User: Which surface of the bacterial transcriptional repressor NrdR does this nanobody cover?

Target: MNCPVVKKDGRREPFDRGKILAGLKKACEKRPVSMERLEEVVGEIEASLQDRTEKEIPSSEVGEAIMRKLHDLDPVAYVRFASVYREFKDVNQFMDELKGFLTEKKKE

Starting nanobody: EVQLQASGGGLVQAGGSLRLSCAASRSISDFIVIGWYRQAPGKQRELVASIYIGGRTSYPDSVKGRFAISRDNAENTVYLQMNSLKPEDTAVYYCNTFDSKLRDFWGQGTQVTVSS

The two are predicted to dock like this:
Amino acid sequence: MNCPVVKKDGRREPFDRGKILAGLKKACEKRPVSMERLEEVVGEIEASLQDRTEKEIPSSEVGEAIMRKLHDLDPVAYVRFASVYREFKDVNQFMDELKGFLTEKKKE
Amino acid sequence: EVQLQASGGGLVQAGGSLRLSCAASRSISDFIVIGWYRQAPGKQRELVASIYIGGRTSYPDSVKGRFAISRDNAENTVYLQMNSLKPEDTAVYYCNTFDSKLRDFWGQGTQVTVSS
């Protein structure tokens, strides 16, 4: 992966699969997710970003890709990462937003 | 602090059904996510069902269509309905939850044995 990652503040960094792996490992701490599975997920994220025609990858796009993979991997890891990634300081605020996103349709 | 008590395991023939229960010692209304996991001898514990506070459920392909997770906030209990059971579903099943204070809790396991 040769495309730089563009941070929110406009800074550019090289794409670093090691940072993605470190974030996944932190989110999955003490969760029943093997290191082998985490390495596979990093490869899947990298592959999903390689289809770009653009020369740069927004850091938000990397974060969203991580969240999509964590959602399938382990629900607790997903919530942990999302709470940090979306910069919520209040778990209740985070829960309200998750309820809106994760709610099944109401039955009447 | 919460205690989780899983029950409902047992011996069942292939093709059969079981319903597991996970009873909590307090209200589950603020549990952000509740999950069922299983562990066969010599294997890693693996997720088989999850339900989020908003009601969304998720399953791996190995059990999708056969297992259904549900919650009953009034009874402080989470269920796993397991249908069309196969010998490879044999494992100890555990429930796990993550509450609004970002604390996770594991229940003790219940043995499920599926004979061919």

Expert: A mostly helical face, with hydrophobic target residues P75, V76, V79, M95 and L102 bordered by charged R31, D74 and R80. All structures and outcomes here are computed predictions, not measurements. Numbering is sequential along each chain, not by an antibody scheme.

User: In the first trial, what happens to predicted binding with I32F?

Expert: It stays roughly unchanged. In CDR1, isoleucine rests on target V79, while phenylalanine also reaches F94, M95 and L98. The extra contact brings no clear gain, so the starting design remains the running best.

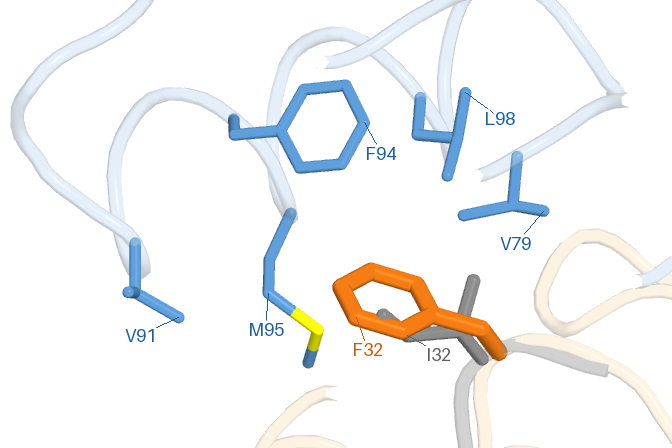
I32F near target V79, F94, M95 and L98, with the old side chain gray, the new orange and target residues blue. In every panel, a dashed line is a polar contact in that particular model; the text goes by what most predictions agree on, which may be fewer bonds.

User: What is S50L expected to do to the interaction?

Expert: Loosen it. This CDR2 serine sits against target P75, and with leucine the complex cannot be placed reliably. Space is probably tight there.

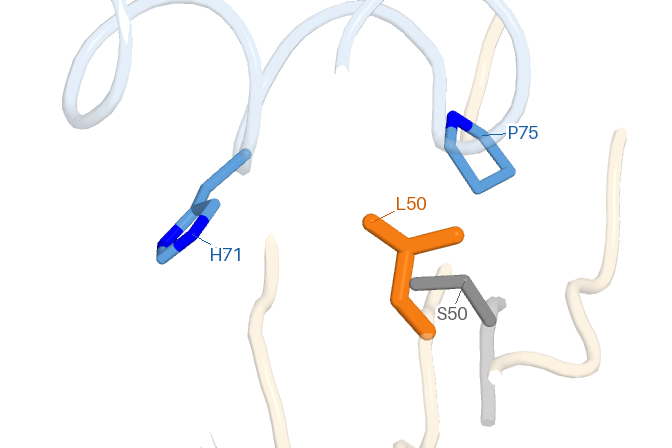
S50L beside target H71 and P75.

User: Is F98D predicted to be the better binder?

Expert: No, worse. The CDR3 phenylalanine lies against target V76, V79 and R80, whereas aspartate yields no dependable pose. Burying a charge beside valines is likely costly.

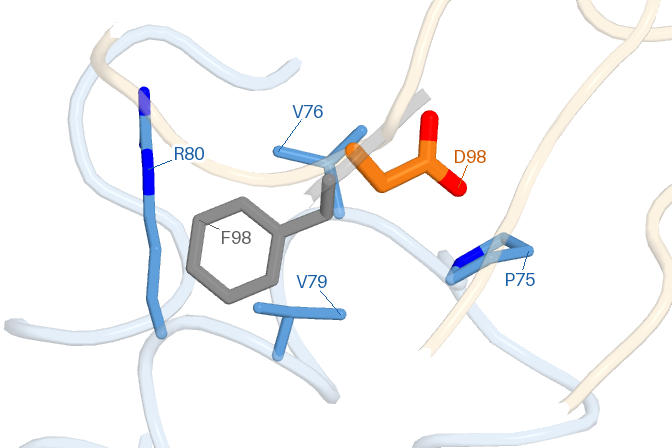
F98D with target P75, V76, V79 and R80.

User: How would you tag the prediction for F98H: better, worse or tie?

Expert: Worse. Histidine keeps a ring, but the binding mode becomes uncertain. Those valines seem to prefer a nonpolar partner.

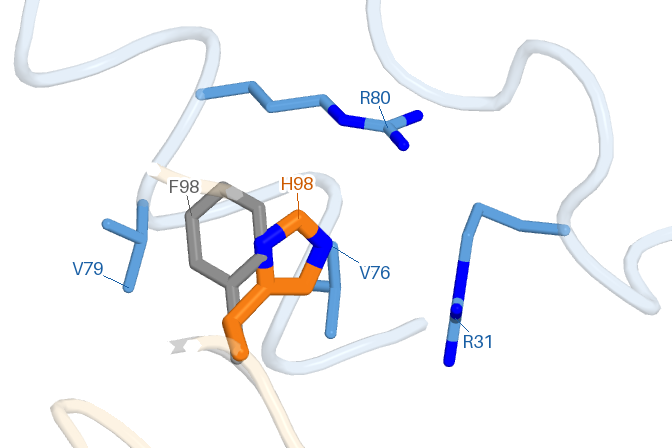
F98H laid onto the earlier pose, with target V76, V79 and R80.

User: Would L102A be expected to raise or lower binding?

Expert: Neither. At this binder CDR3 position, neither leucine nor alanine touches the target consistently, so there is apparently little to lose.

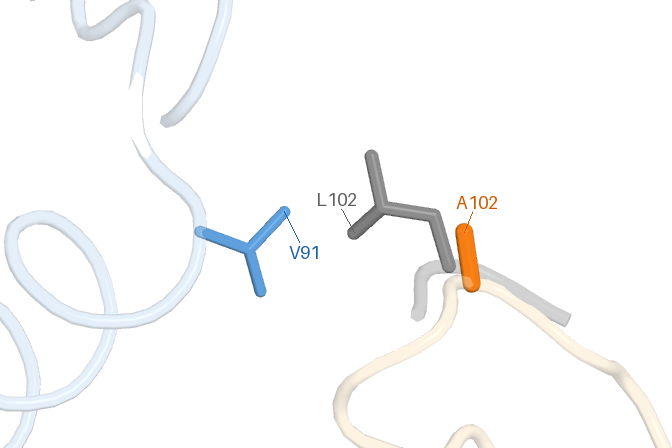
Binder L102A near target V91.

User: Would D104W change predicted binding?

Expert: Yes, weakening it. The CDR3 aspartate forms salt bridges with target R31 and R80. Neutral tryptophan cannot replace them, and no reliable pose emerges.

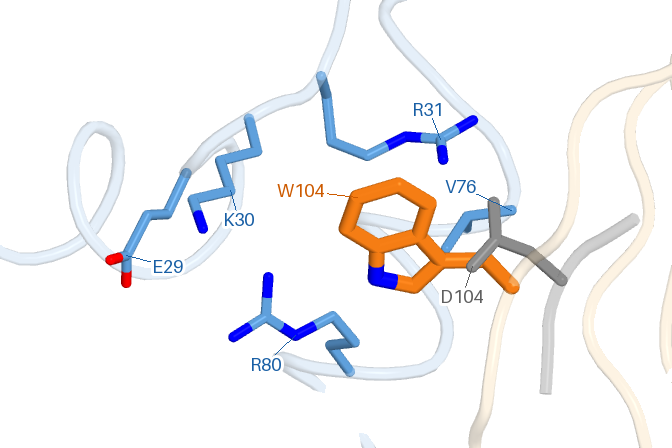
D104W near target R31, V76 and R80.

User: What happens in the prediction with I53V+G54K?

Expert: Binding gets weaker. In CDR2, I53 leans on target M95 and K99, and G54 grazes target L102, T103 and E104. The variant's placement is uncertain. Shortening the isoleucine or losing glycine's flexibility could be responsible.

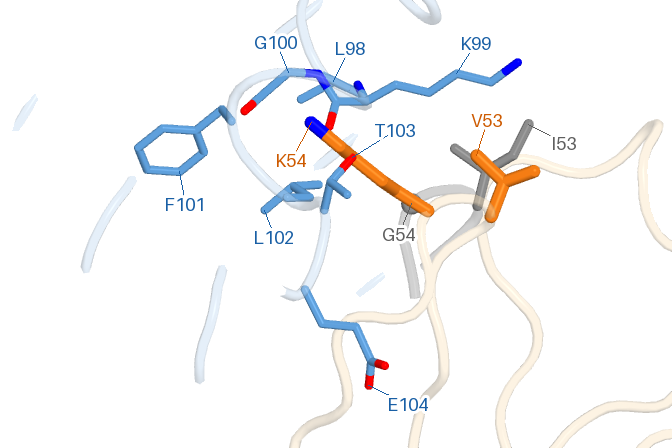
I53V+G54K laid onto the earlier pose, with target L98 through E104.

User: What is I53R expected to do to the interaction?

Expert: Loosen it, leaving no trustworthy pose. Arginine puts a positive charge where isoleucine meets target M95 and K99, plausibly suiting neither the greasy methionine nor the like-charged lysine.

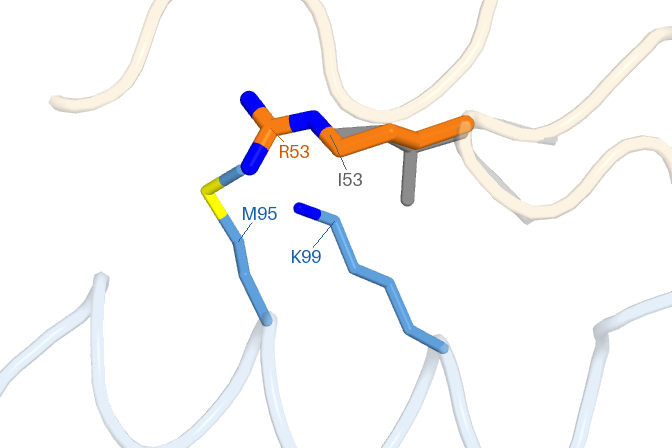
I53R laid onto the earlier pose, with target M95 and K99.

User: Is F98M predicted to be the better binder?

Expert: Yes, and it becomes the running best. Methionine keeps target V76 and V79 but gives up R80. Binder Y52 gains a hydrogen bond to the backbone of target H71, and binder D104 now touches V76. A flexible, nonpolar chain may let its neighbors settle closer.

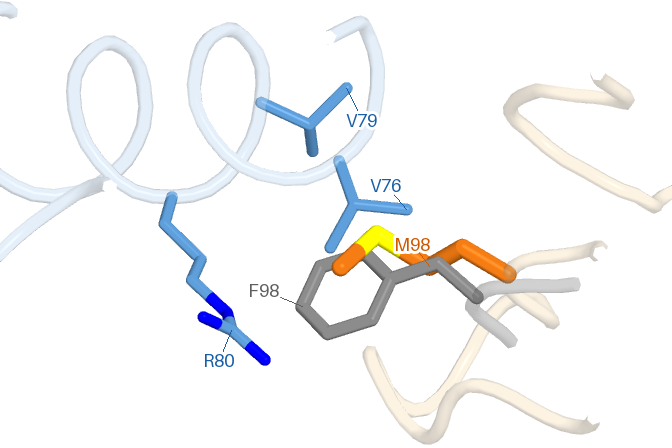
F98M with target V76, V79 and R80.

User: With F98M in place, is the prediction for I32F better, worse or a tie?

Expert: Better, so it joins the running best. Isoleucine here touches target V79 and M95; the ring adds F94 and L98, and binder D30 also meets M95. The same mutation tied earlier, so filling this hydrophobic patch seems to pay only with methionine at binder position 98.

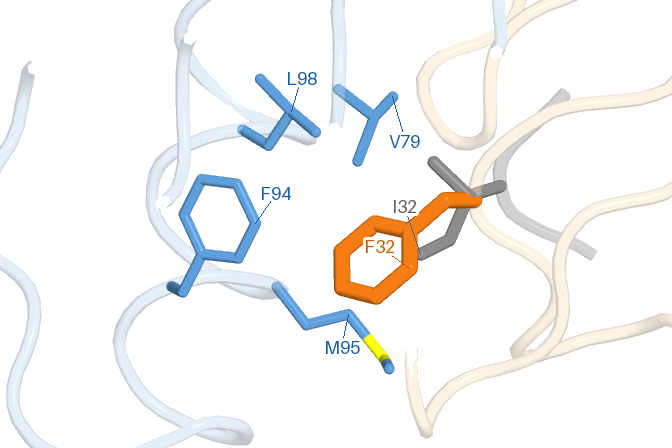
I32F with target V79, F94, M95 and L98.

User: Relative to the running best, should T57R raise or lower predicted binding?

Expert: Neither. Threonine and arginine alike only brush target H71, suggesting this CDR2 position lies at the rim.

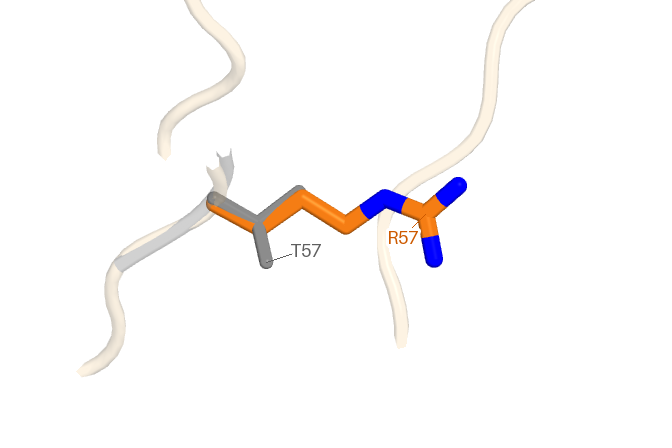
T57R, with no target residue close enough to draw.

User: Would S100W be expected to bind any differently?

Expert: Essentially no. The CDR3 serine skims target V91 and M95, while tryptophan presses against them, and binder L102 reaches target F88. But binder D30 loses target M95 and binder W106 loses target P32, perhaps cancelling the gains. The mutation is not kept.

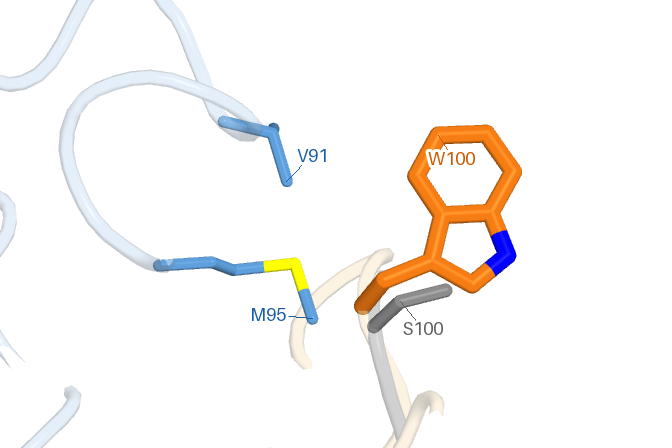
S100W with target V91 and M95.

User: What happens to predicted binding with R56H+L102K?

Expert: It improves, giving a new running best. In CDR2, R56 lies against target H71 and L102; histidine hydrogen-bonds to H71 and contacts target L98 and L102. Binder L102 only grazes target V79, S83 and F94, whereas lysine settles on S83. Binder F32 trades target M95 and L98 for F88 and D90, binder Y52 gains F94, and binder D30 loses M95. The hydrogen bond may help, but neither mutation can be credited alone.

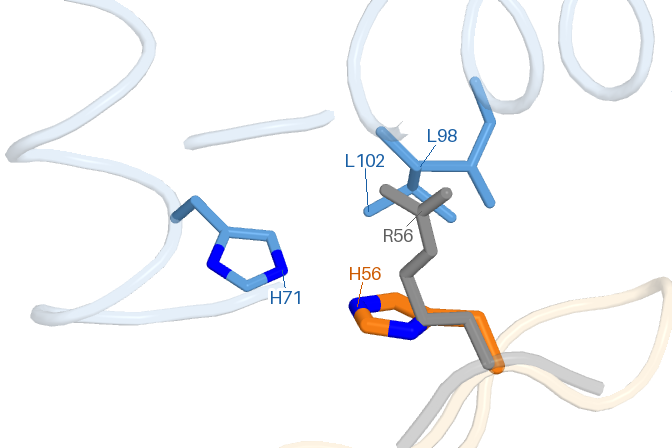
R56H with target H71, L98 and L102, the old binder laid onto the new pose.

User: What is M98L+K102Y expected to do to the interaction?

Expert: Loosen it. Leucine still meets target V76 and V79, and tyrosine still meets S83. Binder V33, Y52 and H56 even add packing on target V76, V79 and H71, respectively. The contacts neither explain the decline nor single out a mutation.

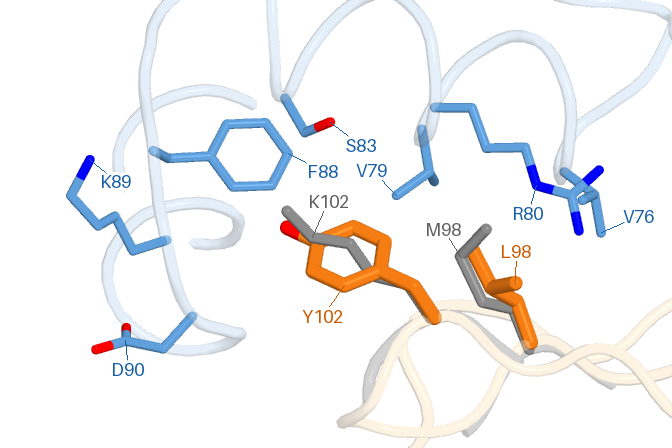
M98L+K102Y near target V76, V79, R80 and S83.

User: Is S100Y predicted to be the better binder?

Expert: No, far worse. Like serine, tyrosine hardly reaches target V91. Binder F32 loses target F88 and D90, and binder Y52 exchanges target F94 for L102, while binder V33 gains V76 and M98 gains R80. The ring may disturb its neighbors, though bulk alone is a poor explanation, since tryptophan tied in an earlier design.

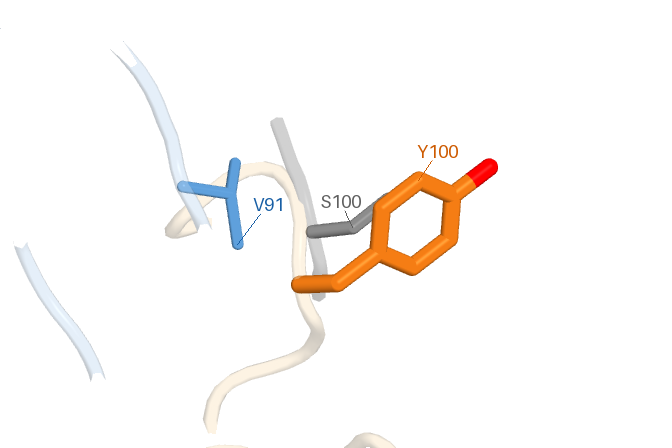
S100Y near target V91.

User: On the current running best, is the prediction for D104W better, worse or a tie?

Expert: Worse, by a wide margin. Aspartate now touches target V76 as well as pairing with R31 and R80, and tryptophan again leaves the complex unresolved.

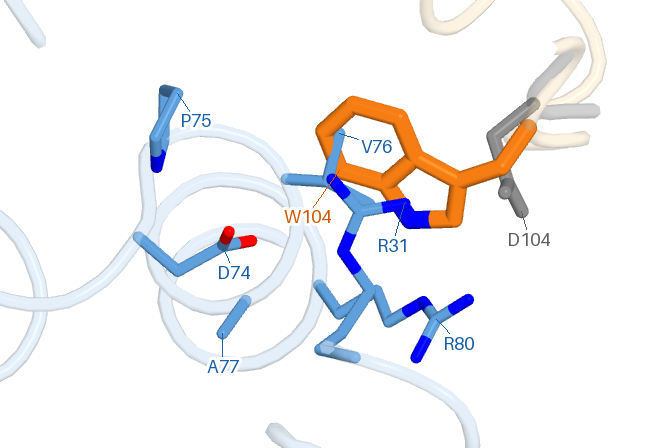
D104W laid onto the earlier pose, with target R31, V76 and R80.

User: Would V33G be expected to raise or lower binding?

Expert: Lower it sharply. The CDR1 valine rests on target P75. With glycine the nanobody docks differently, and this position merely grazes target S48. The valine probably helps seat the binder or steady its loop.

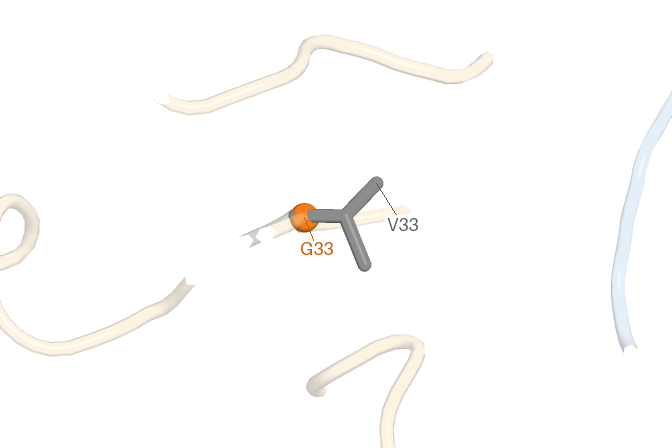
V33G, with the old binder laid onto the new pose and no target residue close enough to draw.

User: Would D104F change predicted binding?

Expert: Yes, weakening it greatly, with no credible pose. Phenylalanine, like tryptophan, swaps a small acid for a ring and cannot form salt bridges with target R31 and R80. Lost charge and added bulk may both matter.

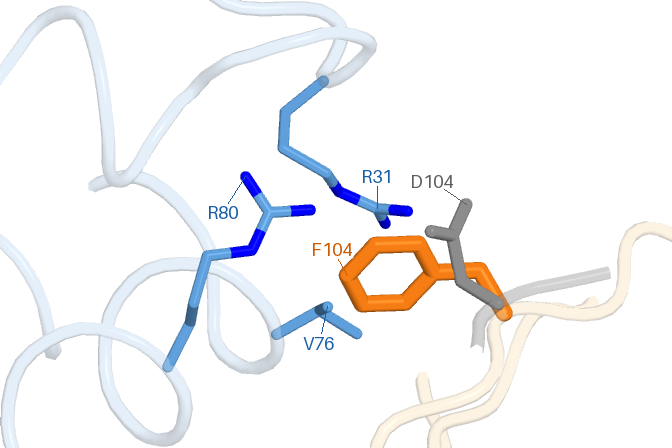
D104F with target R31, V76 and R80.

User: Which design is best overall?

Expert: I32F+R56H+F98M+L102K, which has a confidently modelled interface and is predicted to bind far better than the starting nanobody.

Final sequence: EVQLQASGGGLVQAGGSLRLSCAASRSISDFFVIGWYRQAPGKQRELVASIYIGGHTSYPDSVKGRFAISRDNAENTVYLQMNSLKPEDTAVYYCNTMDSKKRDFWGQGTQVTVSS

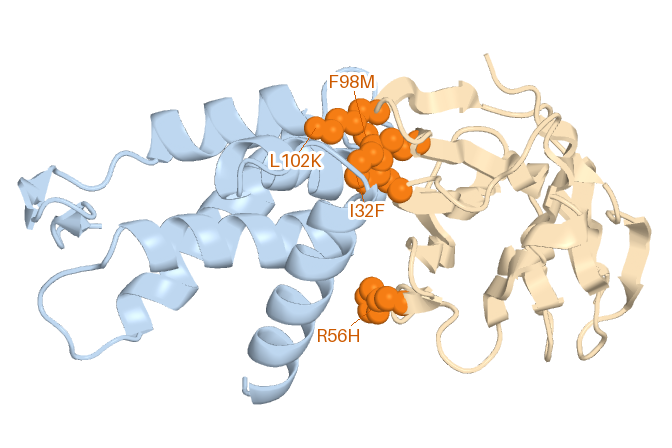
The final complex, target pale blue and binder pale orange, with changed side chains as orange spheres.

User: What does this target want from a binder?

Expert: The predictions favor hydrophobic packing edged by polar partners. On the binder, that means methionine at 98 against target V76 and V79, together with phenylalanine at 32 against V79, V91 and F94. They favor keeping V33 and a small S50 over target P75, I53 against M95, and an acidic D104 between R31 and R80. Binder H56 and K102, facing target H71 and S83, are supported only as a pair. Binder Y37 and N96 hydrogen-bond to target R31, and Y52 lies across H71, P75 and Y78, though none is varied here.

The predictions disfavor aromatics at binder 104, aspartate or histidine at 98, leucine at 50, arginine at 53, glycine at 33 and tyrosine at 100, as well as I53V+G54K and M98L+K102Y. Extra contacts alone do not ensure better predicted binding.